Researcher: The target is a TonB C-terminal domain-containing protein from Flavobacteriales: MIVENMPAFGPCVRMRGDERHQCTQMEIIKYVSSNTKYPPIAKDAGIQGTVFVYFVVGKNGKVRDVKVLREVDPRLDKEAVRVVESLPTFEPGQQRGKSVSVQYTIPVKFIIR

The starting antibody Fv, numbered sequentially along each chain, is: VH: EVQLLESGGGLVQPGGSLRLSCAASGFTDPALLESWVRQAPGKGLEWVSAIIWFDGSTYYADSVKGRFTISRDNSKNTLYLQMNSLRAEDTAVYYCAKDIFLLDYWGQGTLVTVSS VL: DIQMTQSPSSLSASVGDRVTITCRASQSIRNYLNWYQQKPGKAPKLLIYAANRLQSGVPSRFSGSGSGTDFTLTISSLQPEDFATYYCQQSDIEKPSTFGQGTKVEIK

Predicted starting complex, target first:
């Protein structure tokens, strides 16, 4: 759900509106890309895929309710959950000056080059 | 509650262009994956293209790569397929499909006919 | 591209019959396999994803099995509303996706 000010972390906390929303989206993508560890057994077996992970940024800015929407591979799914659970505490979303919970669904990609 | 409506189909000459649109209503959250799938008259399904909403990643079937471009307008919650250099074999009903929170939604399709 | 070959191309069955449809991939796709149902003049409907996971709202008489290259869709007791064409699809979005040619299930 899109709110007046979306959650933010890192450099995005000083931004507002659409700029903040786009900044946070990019920072999540960068964080996941940099921190996802390809499970060695899955990589050696040639197992690839994109795992879609749901989570909530709560009113306190903490990530909660992390789950895989559709199962892909147990090892990839487990790593996708781990990396999303490792996201830093956000500045929470705001609607009419009140902190609100905001839902996300993001791709966690496992690609063998 | 949730509806997908394709538009932009029609008759076009070989080498011509069309842009298909897929308007979505009843959604409050972005889709995970949005796709175009086509079906030639009397034939089976053929995947055409997909886009991941969150990061903008795009994917194409080899048969359309370089000629078709998938895109979306987030402000209008509308998915597009720009089709250039159309060929007779592109004649088909084109469906849009969206995956939202484990739910699979499809439009009713729009017919594209490529003929002289 | 990965070719998906379905068998049979068509079949005739009676209400209550157990129906099996097979799908073979030209190379291993592990469990990246969807099954769809399509009725004439209608859009496809997703039945099974990840080879054996039942989509929400789909009756439990539908099931999927297999991994690697060989996959099966089973309808345990065919109902009147199950007369349709069924498609398998390679579902790994990082590769060009492909559908099988379809299997038409008709009334005997």
């Amino acid at each position: 759900m899109i709110v007046e000010n979306m959650p933010a972390f890192g450099p995005c906390v000083r931004m507002r509106g659409d700029e903040r929303h786009q900044c946070t989206q990019m920072e999540i993508i960068k964080y996941v890309s940099s921190n996802t560890k390809y499970p060695p057994i899955a990589k050696d077996a040639g197992i690839q895929g994109t795992v879609f992970v749901y989570f909530v940024v709560g009113k306190n800015g903490k990530v909660r309710d992390v789950k895989v929407l559709r199962e892909v591979d147990p090892r990839l799914d487990k790593e996708a959950v781990r990396v999303v659970e490792s996201l830093p505490t956000f500045e929470p979303g705001q609607q009419r000056g009140k902190s609100v919970s905001v839902q996300y669904t993001i791709p966690v990609k496992f690609i063998i080059r | 509650e949730v509806q997908l409506l394709e538009s932009g189909g029609g008759l076009v000459q070989p080498g011509g262009s069309l842009r298909l649109s897929c308007a979505a209503s009843g959604f409050t959250d972005p889709a995970l994956l949005e796709s175009w799938v086509r079906q030639a008259p009397g034939k089976g399904l053929e995947w055409v293209s997909a886009i991941i909403w969150f990061d903008g990643s795009t994917y194409y079937a080899d048969s359309v790569k370089g000629r078709f471009t998938i895109s979306r307008d987030n402000s209008k919650n509308t998915l597009y397929l720009q089709m250039n250099s159309l060929r007779a074999e592109d004649t088909a009903v084109y469906y849009c499909a969206k995956d939202i929170f484990l739910l699979d939604y499809w439009g009713q399709g729009t017919l594209v006919t490529v003929s002289s | 591209d990965i070719q998906m070959t379905q068998s049979p191309s068509s079949l005739s069955a009676s209400v209550g019959d157990r129906v099996t449809i097979t799908c073979r991939a030209s190379q291993s796709i592990r469990n990246y396999l969807n099954w769809y149902q399509q009725k004439p003049g209608k859009a496809p409907k997703l039945l099974i994803y990840a080879a054996n996971r039942l989509q929400s709202g789909v009756p439990s008489r539908f099931s999927g099995s297999g991994s690697g290259t060989d996959f099966t869709l089973t309808i345990s007791s065919l109902q009147p509303e199950d007369f349709a064409t069924y498609y398998c699809q390679q579902s790994d979005i990082e590769k060009p996706s492909t559908f099988g040619q379809g299997t038409k299930v008709e009334i005997k």

Modeller: All structures and binding effects here are a model's predictions, presumably reasonable but not measured.

Researcher: The first design combines heavy-chain F54G, D99L and L102I. Phe54 lies against target Gln25, Ile28, Ile29, Tyr104, Ile106 and Pro107, Asp99 pairs with target Arg70, and Leu102 touches target Leu69. What happens?

Modeller: A large predicted loss, with no reliable placement on the target. Removing a well-surrounded ring and a salt bridge could each be costly, but the changes cannot be separated.

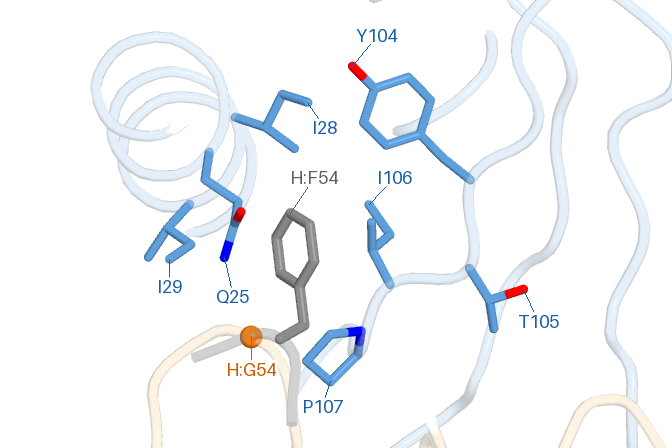
Heavy-chain F54G overlaid on the earlier pose by target Gln25, Ile28, Ile29 and Tyr104 to Pro107, with the old side chain gray, the new orange and the target blue. The close-ups each come from a single predicted structure, whose polar contacts are dashed; the text counts only contacts that most of the models share.

Researcher: What about light-chain R53Q alone? Arg53, in CDR-L2, forms a salt bridge with target Glu71.

Modeller: Computed binding drops sharply, and the pose becomes uncertain. Neutral glutamine cannot replace that charge pairing, which this starting design probably needs.

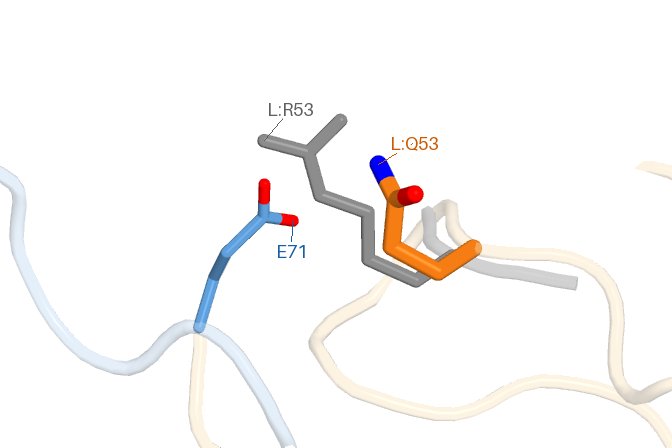
Light-chain R53Q overlaid on the earlier pose beside target Glu71.

Researcher: Take heavy-chain D29L and D99L with light-chain R30I. The old residues respectively hydrogen-bond to target Met1 and pair with target Arg70 and Asp73.

Modeller: This is expected to hurt badly. No dependable pose emerges, plausibly because hydrophobic side chains cannot sustain those polar links.

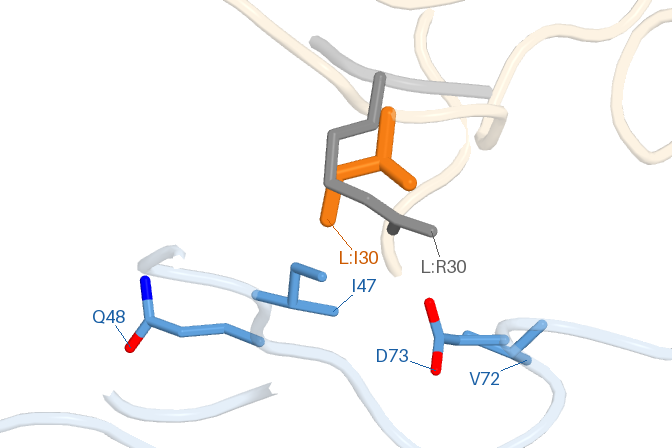
Light-chain R30I overlaid on the earlier pose near target Ile47, Gln48, Val72 and Asp73.

Researcher: And heavy-chain D29M and W53T with light-chain N31W? Asp29 holds target Met1, Trp53 rests on target Gln25, and Asn31 grazes target Val72.

Modeller: Affinity is expected to fall steeply. The model cannot settle on a complex, so lost contacts and crowding by the new tryptophan are only possibilities.

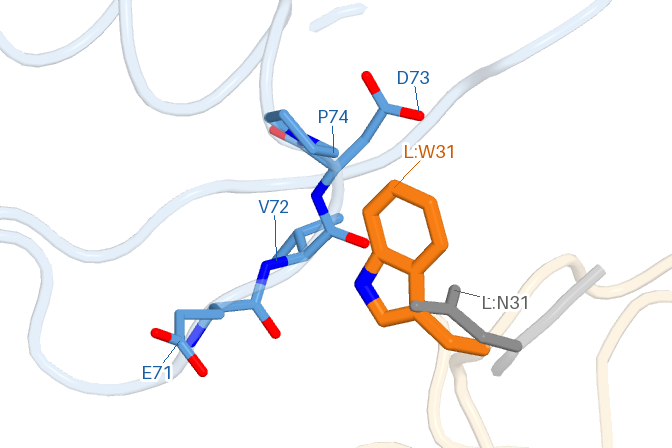
Light-chain N31W overlaid on the earlier pose near target Glu71 to Pro74.

Researcher: How does heavy-chain L32P fare? Leu32, in CDR-H1, sits against target Phe52.

Modeller: It gives a predicted gain and becomes the template. Proline keeps that contact and adds target Thr105, while heavy-chain Phe101 shifts from target Tyr54 to Arg70. Proline's restricted backbone may steady the loop against the target's strands.

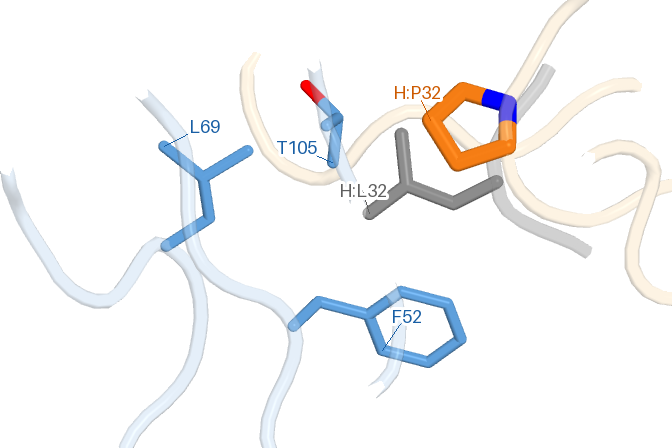
Heavy-chain L32P with target Phe52, Leu69 and Thr105.

Researcher: Now heavy-chain I100F with light-chain S91G and E94D. Ile100 has no stable contact, Ser91 brushes target Arg70, and Glu94 touches target Gly49 and Ile111 and hydrogen-bonds to target Thr50.

Modeller: Computed binding rises greatly, and all three enter the template. Gly91's backbone hydrogen-bonds to target Arg70, Asp94 bonds to both the backbone and side chain of target Thr50, and Phe100 makes no lasting contact. Smaller side chains may let CDR-L3 sit closer, though no change is isolated.

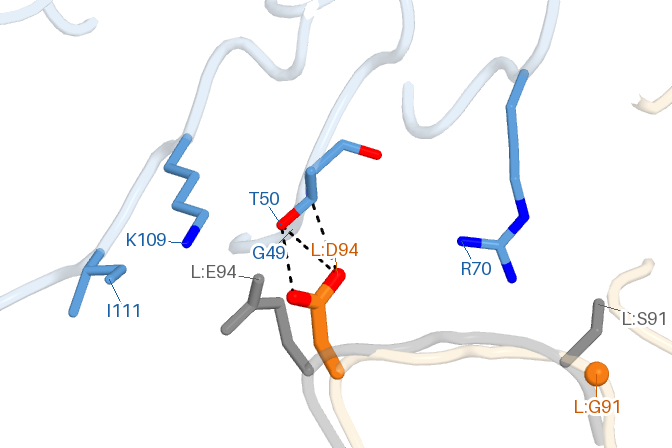
Light-chain E94D and S91G with target Gly49, Thr50, Arg70, Lys109 and Ile111.

Researcher: Suppose heavy-chain D29F accompanies light-chain D94E. Asp29 now hydrogen-bonds to target Met1 and Gln103, and Asp94 has its double hold on target Thr50.

Modeller: That is expected to reduce affinity. Phe29 merely touches target Met1, and the longer Glu94 misses the backbone of target Thr50. Either loss of hydrogen bonding could be responsible.

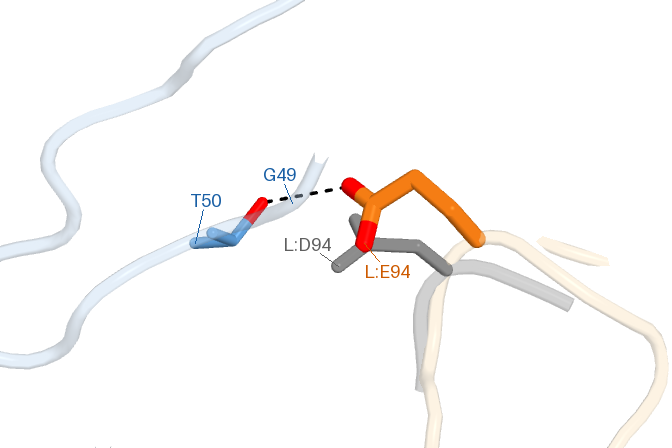
Light-chain D94E with target Gly49 and Thr50.

Researcher: What of heavy-chain L102S and light-chain S97Y? Neither old residue consistently touches the target in this template.

Modeller: The pair is expected to help and is carried forward. Neither new residue makes steady contact, but heavy-chain Leu33 reaches target Phe52, and light-chain Tyr32 moves from target Val72 to Arg70. The effect may be indirect, through loop shape.

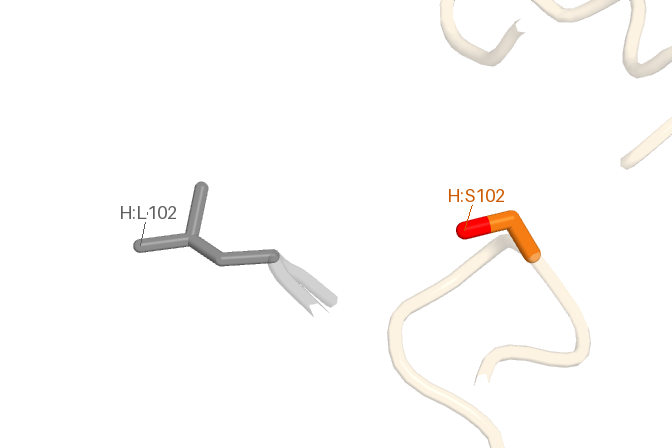
Heavy-chain L102S, with the old binder overlaid on the new pose and no target residue near enough to draw.

Researcher: Consider heavy-chain F101S alone. This CDR-H3 ring nestles among target Phe52, Leu69 and Arg70.

Modeller: Computed binding goes far down. Serine only skims target Arg70, and new polar links to that arginine from heavy-chain Asp99 and light-chain Tyr97 do not compensate. The site seems to need a large nonpolar surface.

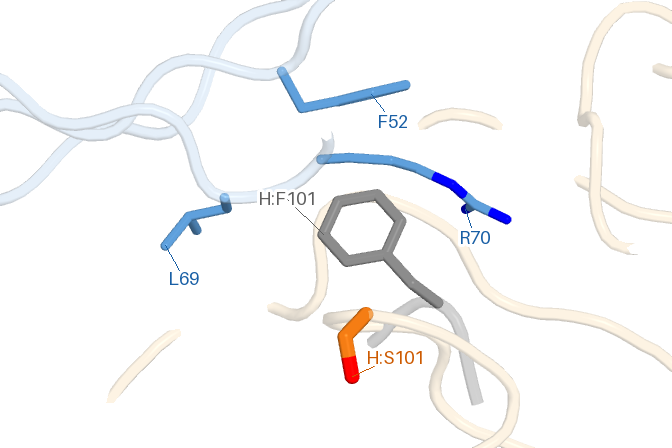
Heavy-chain F101S with target Phe52, Leu69 and Arg70.

Researcher: And heavy-chain A31L, E34M and L103F, all at positions without stable target contact?

Modeller: Together they are expected to enhance affinity, making a new template. Leu31 alone reaches the target, lightly, at Thr105. Heavy-chain Asp29 releases target Met1 and Gln103, while heavy-chain Pro30 settles against target Gln103 and Tyr104 and forms a backbone hydrogen bond to target Thr105. CDR-H1 may fit this strand better.

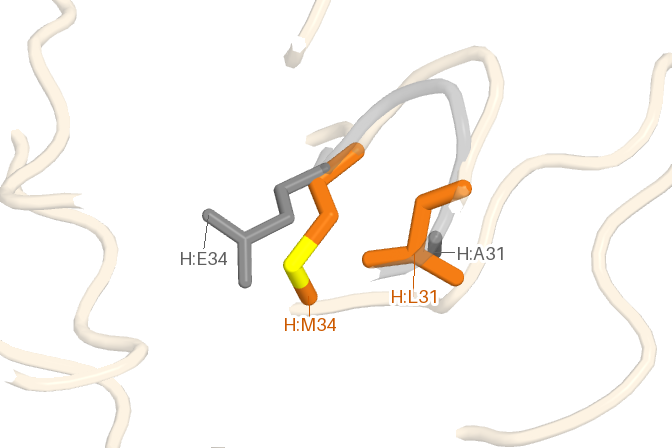
Heavy-chain A31L and E34M, with no target residue near enough to draw.

Researcher: What about light-chain R30V, Y32R and G91L? Arg30 and Tyr32 hydrogen-bond to the backbone of target Val72 and Glu71, respectively. Tyr32 also leans on target Arg70, which Gly91 hydrogen-bonds to.

Modeller: The result is a predicted loss. Val30 and Leu91 lose their contacts. Arg32 keeps the bond to target Glu71 but brings positive charge beside target Arg70, probably adding repulsion.

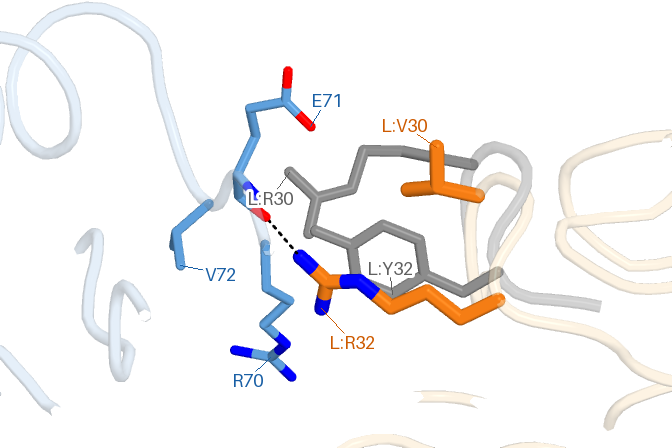
Light-chain Y32R and R30V with target Arg70, Glu71 and Val72.

Researcher: Take heavy-chain T28L and F101Q with light-chain Y32Q. Thr28 grazes target Gln103, and both rings flank target Arg70.

Modeller: Computed binding goes down. Leu28 remains peripheral, Gln101 hydrogen-bonds to target Leu69's backbone, and Gln32 scarcely reaches target Glu71. One hydrogen bond seems a poor exchange for two rings' packing.

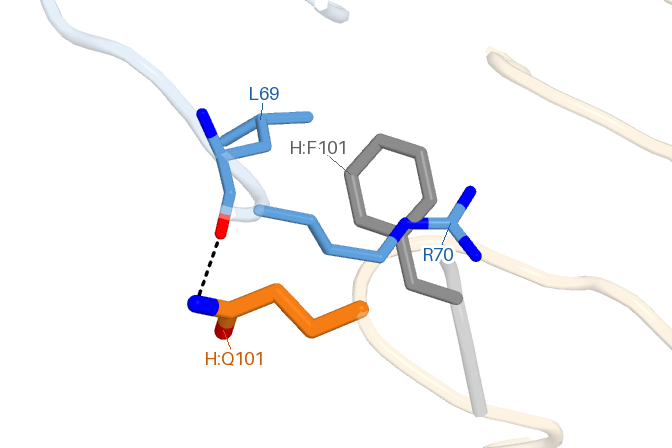
Heavy-chain F101Q by target Leu69 and Arg70, with the old binder overlaid on the new pose.

Researcher: How about heavy-chain S57Y and light-chain D94Q? Ser57 hydrogen-bonds to target Lys109, and Asp94 to target Thr50.

Modeller: They are expected to reduce affinity greatly. Tyr57 touches the lysine without hydrogen-bonding, and Gln94 keeps only the backbone bond to target Thr50. Light-chain Arg30 also releases target Val72. Short polar residues may fit best, though the blame is unresolved.

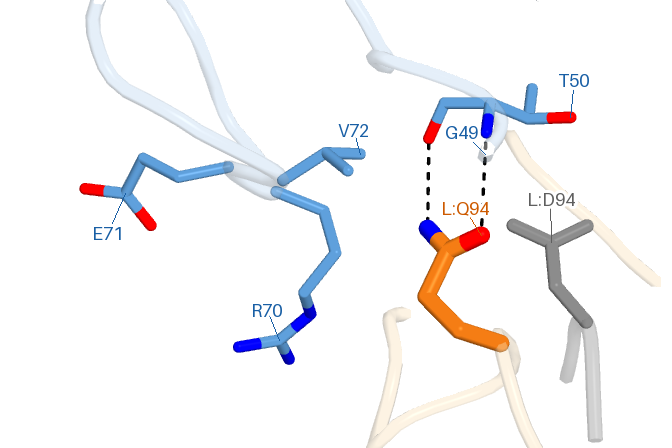
Light-chain D94Q with target Gly49, Thr50 and Arg70 to Val72.

Researcher: And heavy-chain P30F with F101R? Pro30 lies along target Gln103 to Thr105, and Phe101 among target Phe52, Leu69 and Arg70.

Modeller: A large loss is predicted. Phe30 leaves that strand for target Tyr54 and Leu69, Arg101 just bonds to target Leu69's backbone, and light-chain Tyr32 and Gly91 let go of target Arg70. Two anchoring sites appear disturbed at once.

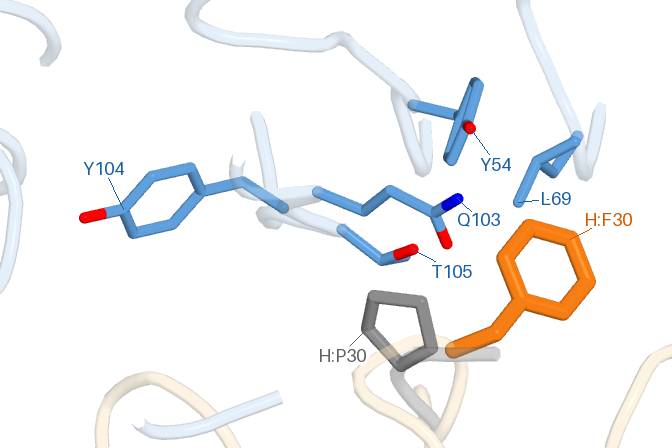
Heavy-chain P30F with target Tyr54, Leu69 and Gln103 to Thr105.

Researcher: Consider heavy-chain Y59T and F101D with light-chain Y32E. Tyr59 brushes target Thr50, while the other two rings rest against target Arg70.

Modeller: The combination is expected to hurt. Both new acids form salt bridges with target Arg70, and heavy-chain Phe100 moves onto target Phe52 and Arg70. However, Thr59 loses contact, and the backbone bonds from heavy-chain Pro30 and light-chain Gly91 disappear. Charge pairing apparently cannot replace the original fit.

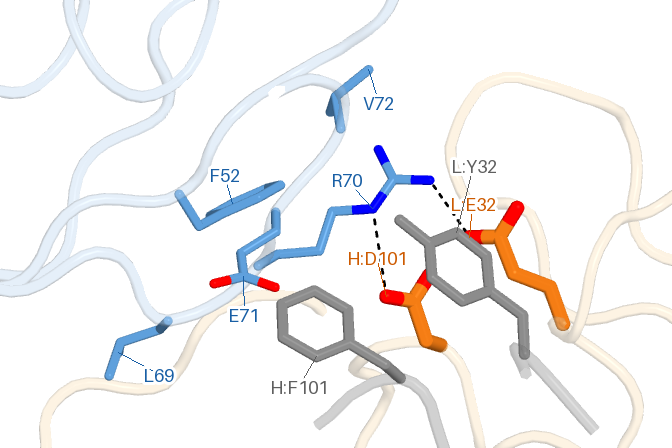
Heavy-chain F101D and light-chain Y32E with target Phe52 and Leu69 to Val72.

Researcher: What does heavy-chain L31T do? Leu31 only just reaches target Thr105.

Modeller: Computed binding is essentially unchanged, so the template keeps leucine. Threonine makes no steady contact, while heavy-chain Pro32 touches target Thr105 and heavy-chain Asn74 bonds to target Gln25. Leucine itself therefore seems dispensable.

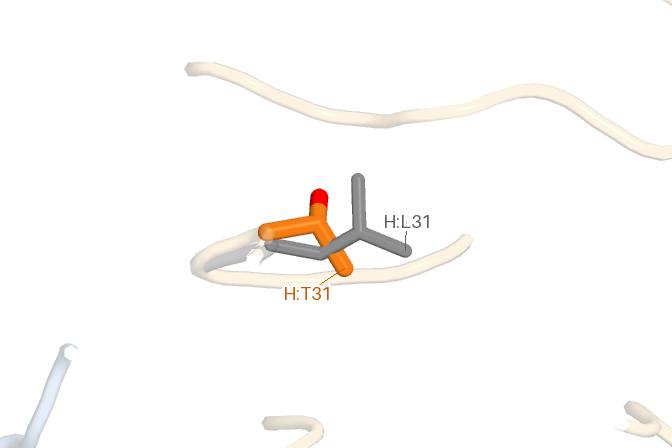
Heavy-chain L31T, with no target residue near enough to draw.

Researcher: Take heavy-chain P32W and F101Q with light-chain D92W. Pro32 and Phe101 both meet target Phe52, and Asp92 skims target Arg70.

Modeller: Predicted affinity falls a long way. Trp32 spans target Phe52, Arg70 and Thr105, but heavy-chain Pro30 loses target Thr105. Gln101 bonds only to target Leu69's backbone, and Trp92 finds no stable partner. Added bulk may displace CDR-H1, compounding the loss of Phe101.

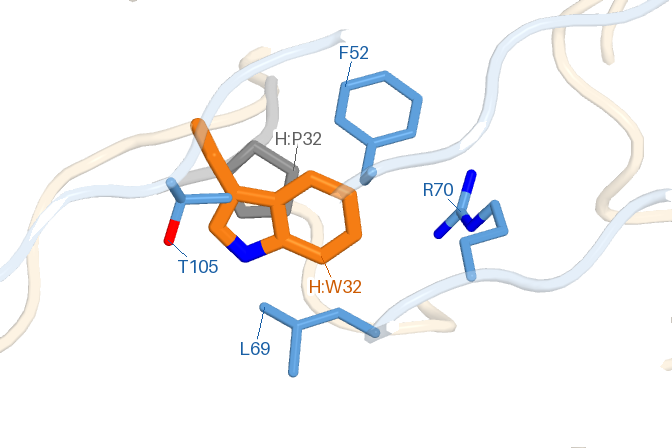
Heavy-chain P32W with target Phe52, Leu69, Arg70 and Thr105.

Researcher: And heavy-chain T28V and I52K with light-chain R30T? Thr28 grazes target Gln103, Ile52 contacts target Phe52 and Pro107, and Arg30 bonds to target Val72's backbone.

Modeller: These are expected to hurt severely, and no trustworthy pose results. Lysine on a hydrophobic patch near target Lys109 is a plausible cause, but it is not isolated.

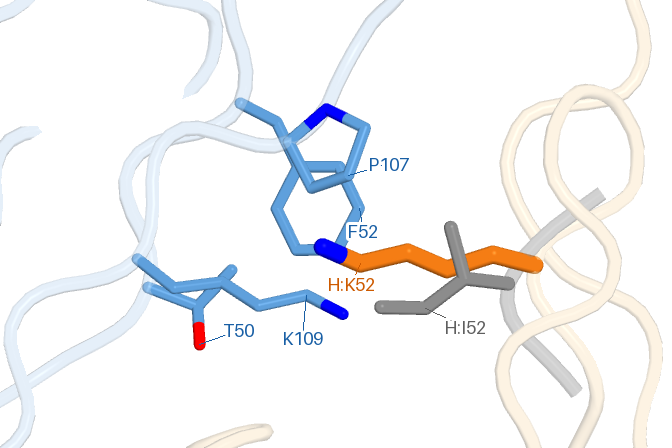
Heavy-chain I52K overlaid on the earlier pose near target Thr50, Phe52, Pro107 and Lys109.

Researcher: Which design is best overall?

Modeller: The template with heavy-chain A31L, L32P, E34M, I100F, L102S and L103F and light-chain S91G, E94D and S97Y. It has a confidently modelled interface and a large predicted gain over the start: VH: EVQLLESGGGLVQPGGSLRLSCAASGFTDPLPLMSWVRQAPGKGLEWVSAIIWFDGSTYYADSVKGRFTISRDNSKNTLYLQMNSLRAEDTAVYYCAKDFFSFDYWGQGTLVTVSS VL: DIQMTQSPSSLSASVGDRVTITCRASQSIRNYLNWYQQKPGKAPKLLIYAANRLQSGVPSRFSGSGSGTDFTLTISSLQPEDFATYYCQQGDIDKPYTFGQGTKVEIK

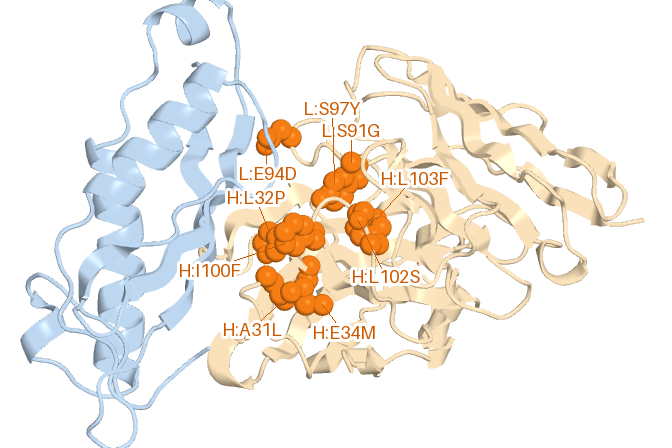
The final complex, with the target pale blue, the binder pale orange and side chains differing from the start as orange spheres.

Researcher: What does this target want from a binder?

Modeller: The predictions favor nonpolar cover for target Phe52, Leu69 and Pro107. Heavy-chain Phe101 has the clearest evidence, supported by Pro32, Leu33, Ile52 and Phe100. Heavy-chain Phe54 supplies a ring between the target's helix and strand, and compact heavy-chain Pro30 follows target Gln103 to Thr105.

Around these, they favor short polar residues: light-chain Asp94 at target Thr50, and heavy-chain Asp55 and Ser57 at target Lys109. Light-chain Arg30, Tyr32 and Gly91 hydrogen-bond along the target's Arg70 to Val72 loop. Light-chain Arg53 matters in the starting design, although its salt bridge is not among the final contacts.

They argue against exchanging rings for polar or charged groups, even to gain salt bridges, and against positive charge beside target Arg70 or extra bulk at the heavy-chain prolines. Much of this rests on combined changes, so individual preferences remain tentative.